Nanobody mutations at the surface of a bacterial transposase

A glutamate on one helix of the target, a bacterial transposase, sat where the starting nanobody's CDR1 and CDR2 loops met. Nearby, CDR3 lay against a strand and a leucine-rich patch. All structures and binding changes here came from prediction, not laboratory measurement.

Target: MTRPRSELVSPADTPYYHCVCRCVRRAFLCGEDRFTNTDYSHRKQWVLERLALLGEVFTIELCAYAVMSNHYHLVVHLNPKRAESLSDTEVAERWAKLFTWPIMVGRYLAGKLTTDAEKQVAIDIIQQWRERLSDISWYMRCLNEHIARKANEEDKCKGRFWEGRFKSQAILDEAGLLACMTYVDLNPLRAGVVDTPEQSVDVSIH

Starting nanobody: QVQLQESGGGLVQAGGSLRLSCAASGNTDSIRVMGWYRQAPGKEREFVAAITRGGITKYADSVKGRFTISRDNAKNTVYLQMNSLKPEDTAVYYCASKGRLYWGQGTQVTVSS

In silico complex, binder last:
């Protein structure tokens, strides 16, 4: 079977990644479909809002993005050391922004577990989450599944939204980061991806 | 969430100088790249300059040699020193972080001839 992306590229070895994900041919990520006169521009906002939430949960920094009509690009920095520095409470609070806690974790953090065996179950769960907070495959899954679900609900469709797994390429240093950002900024010319303050995700414009 | 606050804009004669600042607050502990963009009336927003946490810089061709971007990582603040200003530099200048996901409100720079 195909190995997970995280097993092929270690976060400890390559701190920056350029990621690309493409919709199936009949799907639109954003912009206007001139053949059907349907405008999907609101979908860009879905991506931006989800990226903002993921930035509060994961120890993964968004360095650049472009959202085009049928695909998107991300440039991200993975920070496993930051994830290791978080307390169990901090990890669980971040995780709760996306998922509900198992009862055992809630009881553990409230100091209500009485046995070492129960405590260890909760600790193991939290440690699993801690590892996921810097895992690029988990990050991309949380993004892609969210967008696919919203698009399928809107289109009243049950088929695939994404063509396949995201593609990624490691970026080894900051000079490479800026070069990749320039490439990403120029690549979406046909999509007109020029952001304004009014289009920023939940950022207070003051 | 990241909040960005620009300052330092104003009115200046051609050939003059201004220094813009952008202070970031909120979830700033891993901001890797910050940049400046500008938008003149009736035109699209354009890239001006960017700087990495390690100090690697990039400039738009139209400002090379006249503008200098710098950052203070301890303060999460980025600066844009603008020298030899021209009327065509007149615009609202915006600071951006986290891949242009977060923007400031902008600061007006007006260069009189």

Numbering runs sequentially along each chain, without an antibody scheme. Each step altered the running best, initially the starting nanobody, and was compared with it. Mutated residues are always the nanobody's, and their contact partners the target's.

The first step combined p.Gly54Ile in CDR2 with p.Leu101Arg and p.Tyr102Asn in CDR3. Gly54's backbone had hydrogen-bonded to Glu174, Leu101 had nestled among Leu48, Leu51, Ala52, Leu62 and Tyr65, and Tyr102 had grazed Ala52, Glu56 and Val201. Affinity was expected to fall sharply. No reliable pose emerged; charge in a greasy patch was one possible cause.

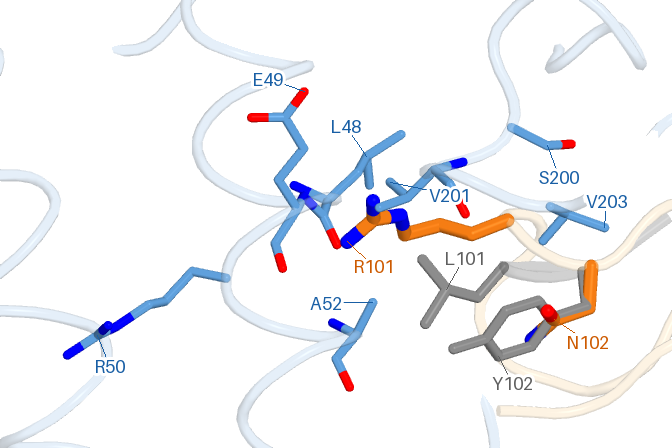
p.Leu101Arg and p.Tyr102Asn overlaid on the earlier pose near target Leu48, Ala52 and Val201, with old side chains gray, new ones orange and target residues blue. In every panel, a dashed line is a polar contact in that particular model; the text counts only contacts that most of the models share.

Next, p.Leu101Asn alone changed the leucine in that patch. It was expected to reduce affinity. The complex could not be placed with confidence, suggesting that a polar amide substituted poorly for hydrocarbon here.

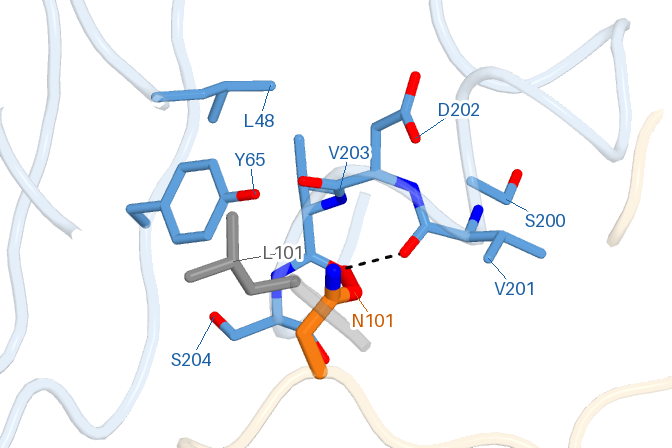
p.Leu101Asn near target Leu48 and Tyr65.

In CDR2, p.Thr52Arg replaced a threonine that hydrogen-bonded to Glu174 and rested against Leu178. A large loss of affinity was expected. The pose became uncertain; despite the neighboring acid, arginine may have been too long or too polar.

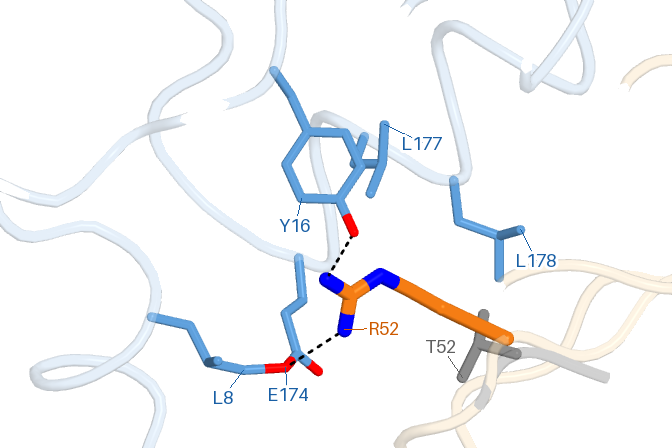
p.Thr52Arg near target Glu174, Leu177 and Leu178.

CDR3's Gly99, whose backbone hydrogen-bonded to that of Cys63, underwent p.Gly99Tyr. This was expected to reduce affinity. No dependable pose resulted, perhaps because the close backbone approach left little room for a ring.

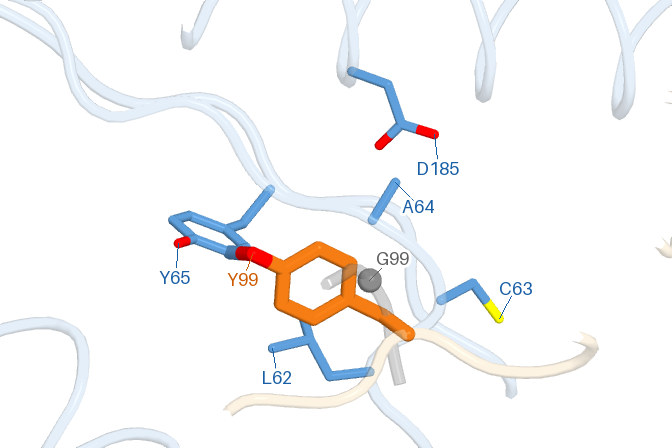
p.Gly99Tyr near target Leu62, Cys63 and Tyr65.

In CDR1, p.Arg32Tyr replaced an arginine that formed a salt bridge with Glu174, hydrogen-bonded to Tyr16 and leaned on Glu61 and His77. The mutation was expected to enhance affinity greatly and entered the running best. Tyrosine hydrogen-bonded to both Tyr16 and Glu174 and extended the packing to Cys63 and Leu177. Its ring probably filled the space better while its hydroxyl preserved polar bonding.

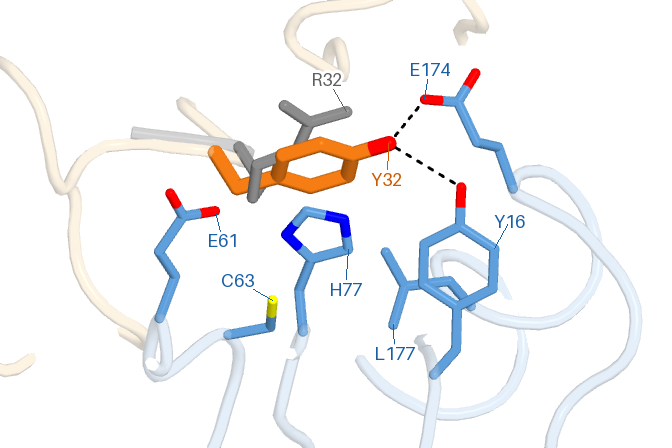
p.Arg32Tyr among target Tyr16, Cys63, His77 and Glu174.

The following step joined p.Tyr32Lys, p.Ile56Ser and p.Leu101Asp. Besides that tyrosine and the CDR3 leucine, it replaced a CDR2 isoleucine lying against Glu174 and Leu178. Affinity was expected to drop steeply. No trustworthy pose remained, plausibly because several packing groups disappeared together.

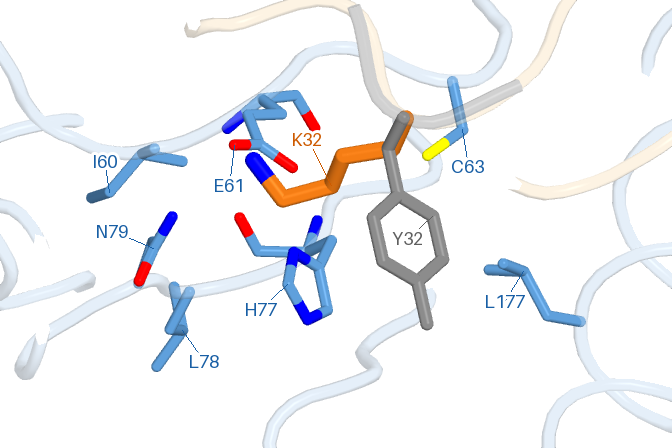
p.Tyr32Lys overlaid on the earlier pose near target Glu61, Cys63 and His77.

Then came p.Ser30Met, p.Tyr32Ile and p.Tyr102Leu. Ser30 in CDR1 had brushed Glu61, Tyr32 had bridged Tyr16 and Glu174, and Tyr102 had rested on Val201. The set was expected to reduce affinity greatly. In a shifted pose, Met30 packed against Glu61 and Asn79, Ile32 kept only packing with Tyr16 and His77, and Leu102 found no lasting partner. Losing Tyr32's hydrogen bonds may have contributed.

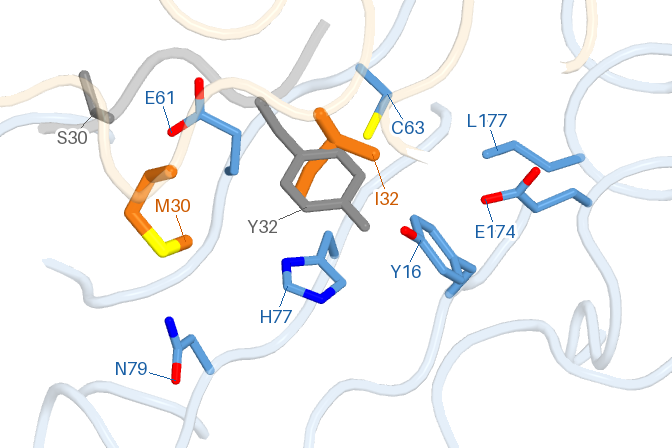
p.Tyr32Ile and p.Ser30Met near target Tyr16, Glu61, His77 and Asn79.

Another step brought p.Thr57His and p.Lys58Ala in CDR2 and p.Arg100Gln in CDR3. Thr57 had skimmed Leu178, Lys58 had lain against Leu178 and Thr182, and Arg100 had formed a salt bridge with Asp185. Much weaker affinity was expected. The nanobody shifted, His57 still only skimmed Leu178, Ala58 lost Thr182, and Gln100 hydrogen-bonded to Asp185. The missing charge pair was a plausible, unisolated cause.

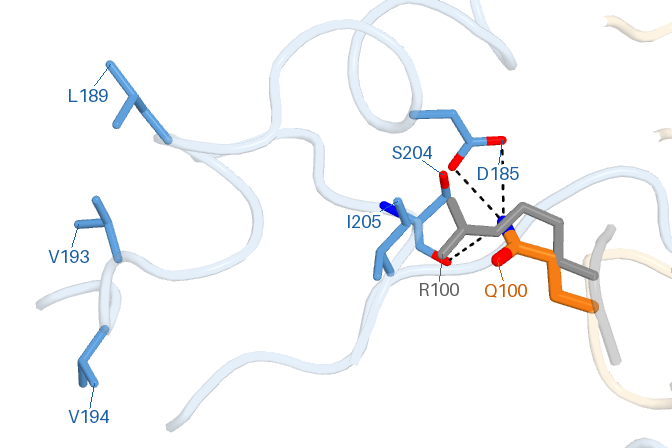
p.Arg100Gln near target Asp185 and Leu189.

The mutations p.Tyr32Phe, p.Gly54Asp and p.Leu101Ile removed the hydroxyl bonded to Tyr16 and Glu174, changed a glycine now only grazing Glu174, and reshaped the leucine in the hydrophobic patch. Together they were expected to reduce affinity. Phe32 packed without hydrogen bonds, Asp54 made no stable contact, and Ile101 touched Leu51, Ala52 and Leu62 but lost Leu48, Tyr65 and Val201. The nanobody's Thr52 also let go of Glu174. Any of these could have mattered, as could repulsion between Asp54 and Glu174.

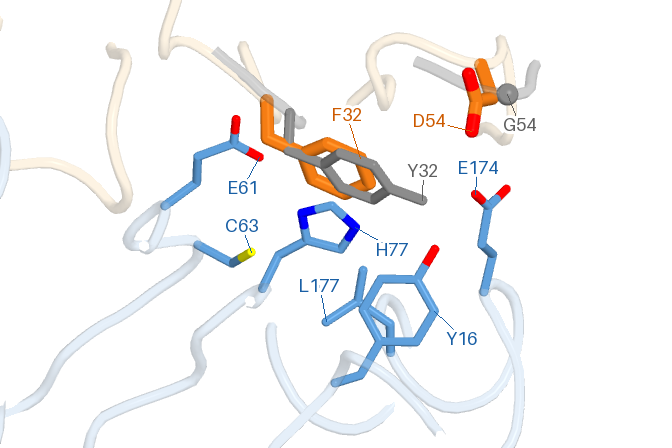
p.Tyr32Phe and p.Gly54Asp near target Tyr16, His77 and Glu174.

With p.Asp29Leu, CDR1 exchanged an aspartate that formed a salt bridge with Arg82. A large reduction in affinity was expected. Leucine merely brushed Glu61, so the charge pair had probably been an important anchor.

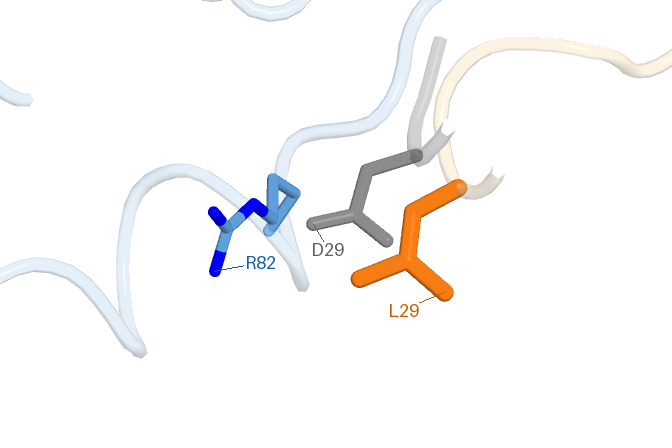
p.Asp29Leu near target Arg82.

Nearby, p.Asn27Glu replaced an asparagine hydrogen-bonded to Glu56. Affinity was expected to decline. The glutamate made only glancing contact with Glu56 and Arg94, likely because a hydrogen-bond donor had given way to an acid facing another acid.

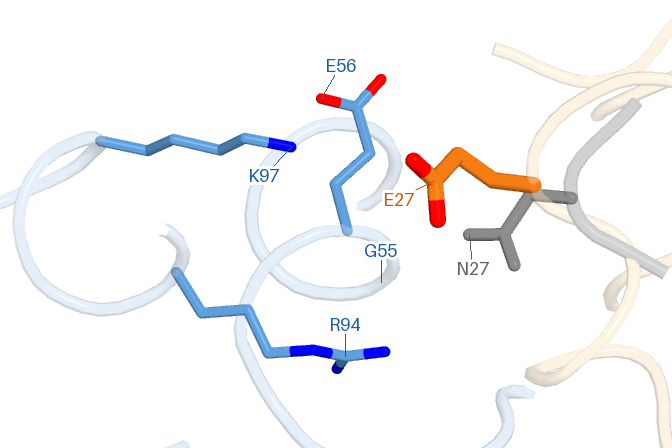
p.Asn27Glu near target Glu56 and Arg94.

Back in CDR2, p.Ile56Leu altered the side chain resting on Glu174 and Leu178. It was expected to enhance affinity and was carried forward. Leucine kept those contacts and reached Ala175, suggesting that its branching fitted the helix surface better.

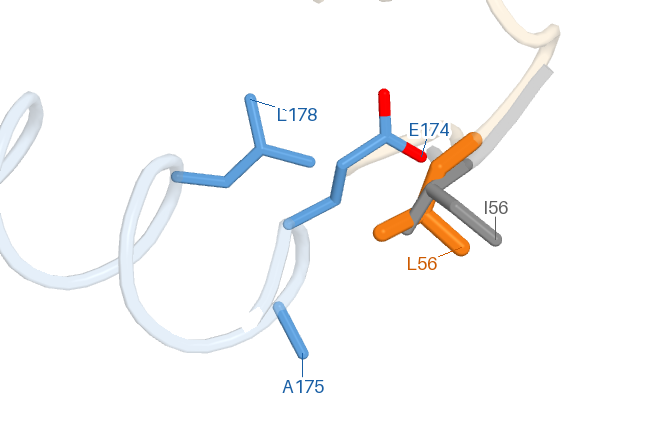
p.Ile56Leu against target Glu174, Ala175 and Leu178.

The next step combined p.Ser30Asn, p.Thr52Leu and p.Leu56Val. Ser30 had grazed Gly55 and Glu61, Thr52 had hydrogen-bonded to Glu174, and Leu56 had covered Glu174, Ala175 and Leu178. Expected affinity was about unchanged, so the running best stood. Asn30 hydrogen-bonded to the backbone of Gly55 and Phe58, Leu52 traded its predecessor's hydrogen bond for packing against Leu177, and Val56 lost Ala175. Gains and losses may have balanced.

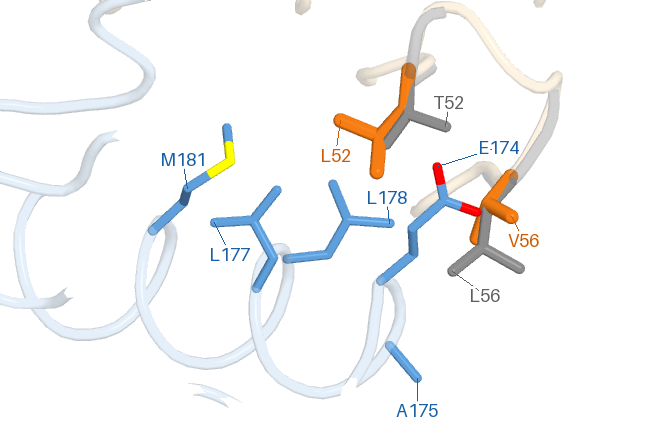
p.Thr52Leu and p.Leu56Val near target Glu174, Ala175, Leu177 and Leu178.

The mutations p.Asn27Arg, p.Tyr32Arg and p.Gly99Ile replaced Glu56's asparagine partner, the tyrosine between Tyr16 and Glu174, and the glycine now bonded to Leu62's backbone. They were expected to reduce affinity greatly. No convincing pose emerged, consistent with the earlier preferences for tyrosine at 32 and glycine at 99, though the effects were not separated.

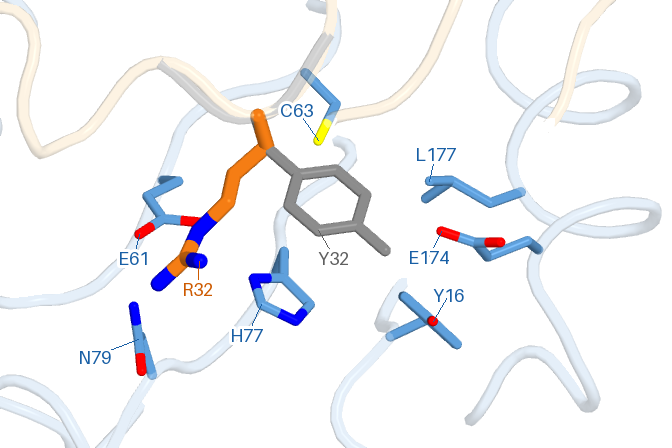
p.Tyr32Arg overlaid on the earlier pose near target Tyr16, His77 and Glu174.

On its own, p.Thr52Leu replaced the threonine that hydrogen-bonded to Glu174 and touched Leu178. Affinity was expected to stay much the same, and the mutation was set aside. Leucine packed against Glu174, Leu177 and Leu178, apparently compensating for the lost bond.

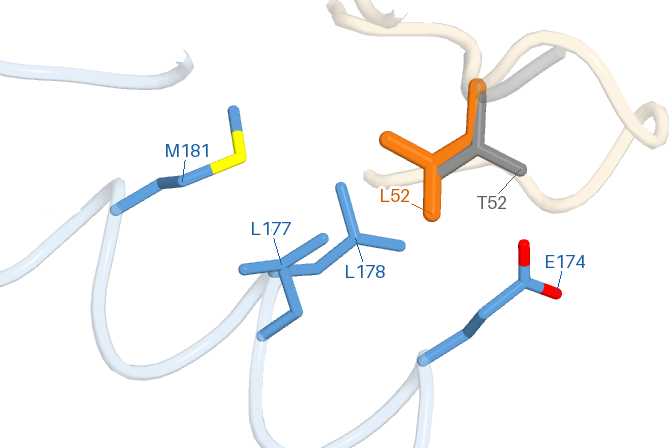
p.Thr52Leu beside target Glu174, Leu177 and Leu178.

In CDR3, p.Lys98Ala removed a salt bridge with Glu56. Little change in affinity was expected, and the running best remained. Alanine grazed Leu62, while the nanobody's Asn27 gained a hydrogen bond to Gly55's backbone. The salt bridge was either minor or compensated.

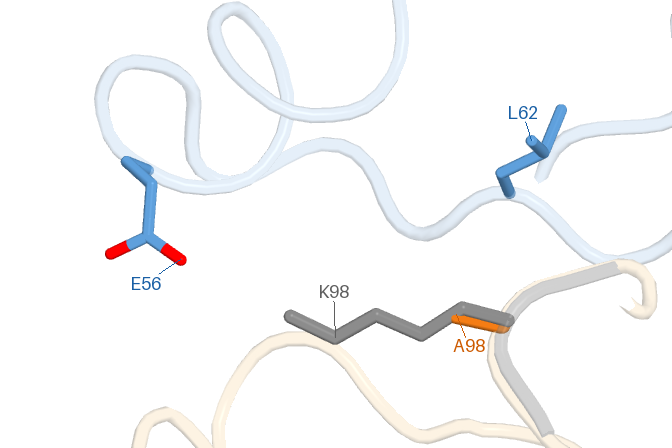
p.Lys98Ala near target Glu56 and Leu62.

One step united p.Thr52Leu, p.Gly54Thr and p.Lys98Ala. Thr52 had hydrogen-bonded to Glu174, Gly54 had only brushed it, and Lys98 had paired with Glu56. The combination was expected to enhance affinity and became the running best. The pose shifted: Leu52 packed against Glu174, Leu177 and Leu178, Thr54 hydrogen-bonded to Glu174, and Ala98 lightly touched Leu62, Cys63 and Tyr65. The nanobody's Tyr32 no longer contacted Glu174 or Leu177. Because the other two mutations were neutral alone, Thr54 probably contributed, but it was never tested by itself and may have needed them.

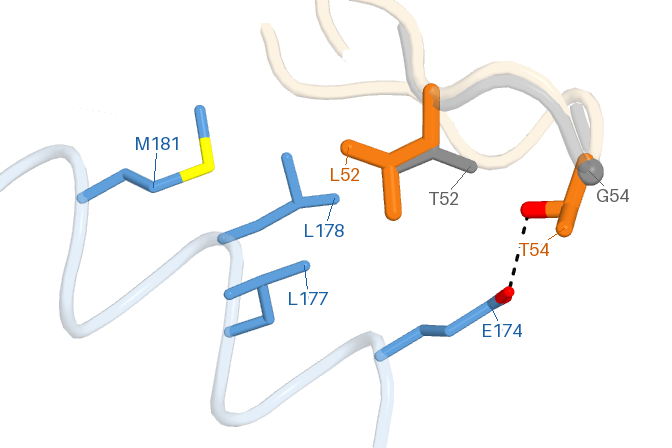
p.Thr52Leu and p.Gly54Thr near target Glu174, Leu177 and Leu178.

That design was the overall best, carrying p.Arg32Tyr, p.Thr52Leu, p.Gly54Thr, p.Ile56Leu and p.Lys98Ala. Its interface was modelled with confidence, and its expected affinity was far above the starting nanobody's.

Final nanobody: QVQLQESGGGLVQAGGSLRLSCAASGNTDSIYVMGWYRQAPGKEREFVAAILRTGLTKYADSVKGRFTISRDNAKNTVYLQMNSLKPEDTAVYYCASAGRLYWGQGTQVTVSS

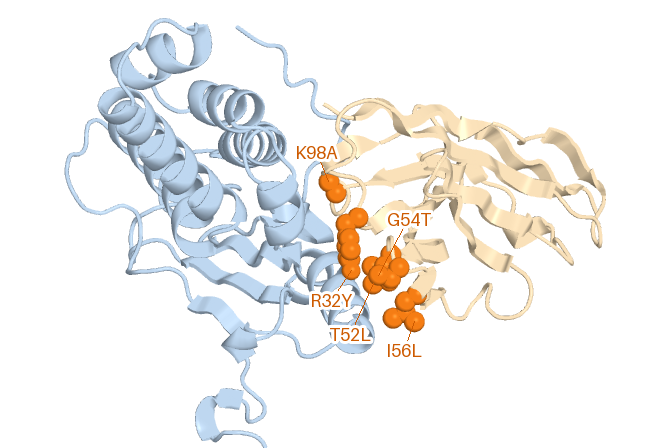
The final complex, with the target pale blue, the nanobody pale orange and side chains differing from the start as orange spheres.

The predictions favored a nanobody with tyrosine at 32, packed against the target's Tyr16, Glu61, Cys63 and His77, and leucine at 101 in the patch around Leu48 and Leu62. Along the target's Glu174 helix they favored leucine at 56 and accepted threonine or leucine at 52, with Leu52 accompanied by a small hydrogen-bond donor, threonine, at 54. They also favored aspartate at 29 for the target's Arg82, asparagine at 27 for Glu56, glycine at 99 against the strand and, less certainly, arginine at 100 for Asp185. Lysine at 98 appeared dispensable. They disfavored polar residues at 101, bulk at 99, arginine at 52, glutamate at 27 and removing the charge at 29.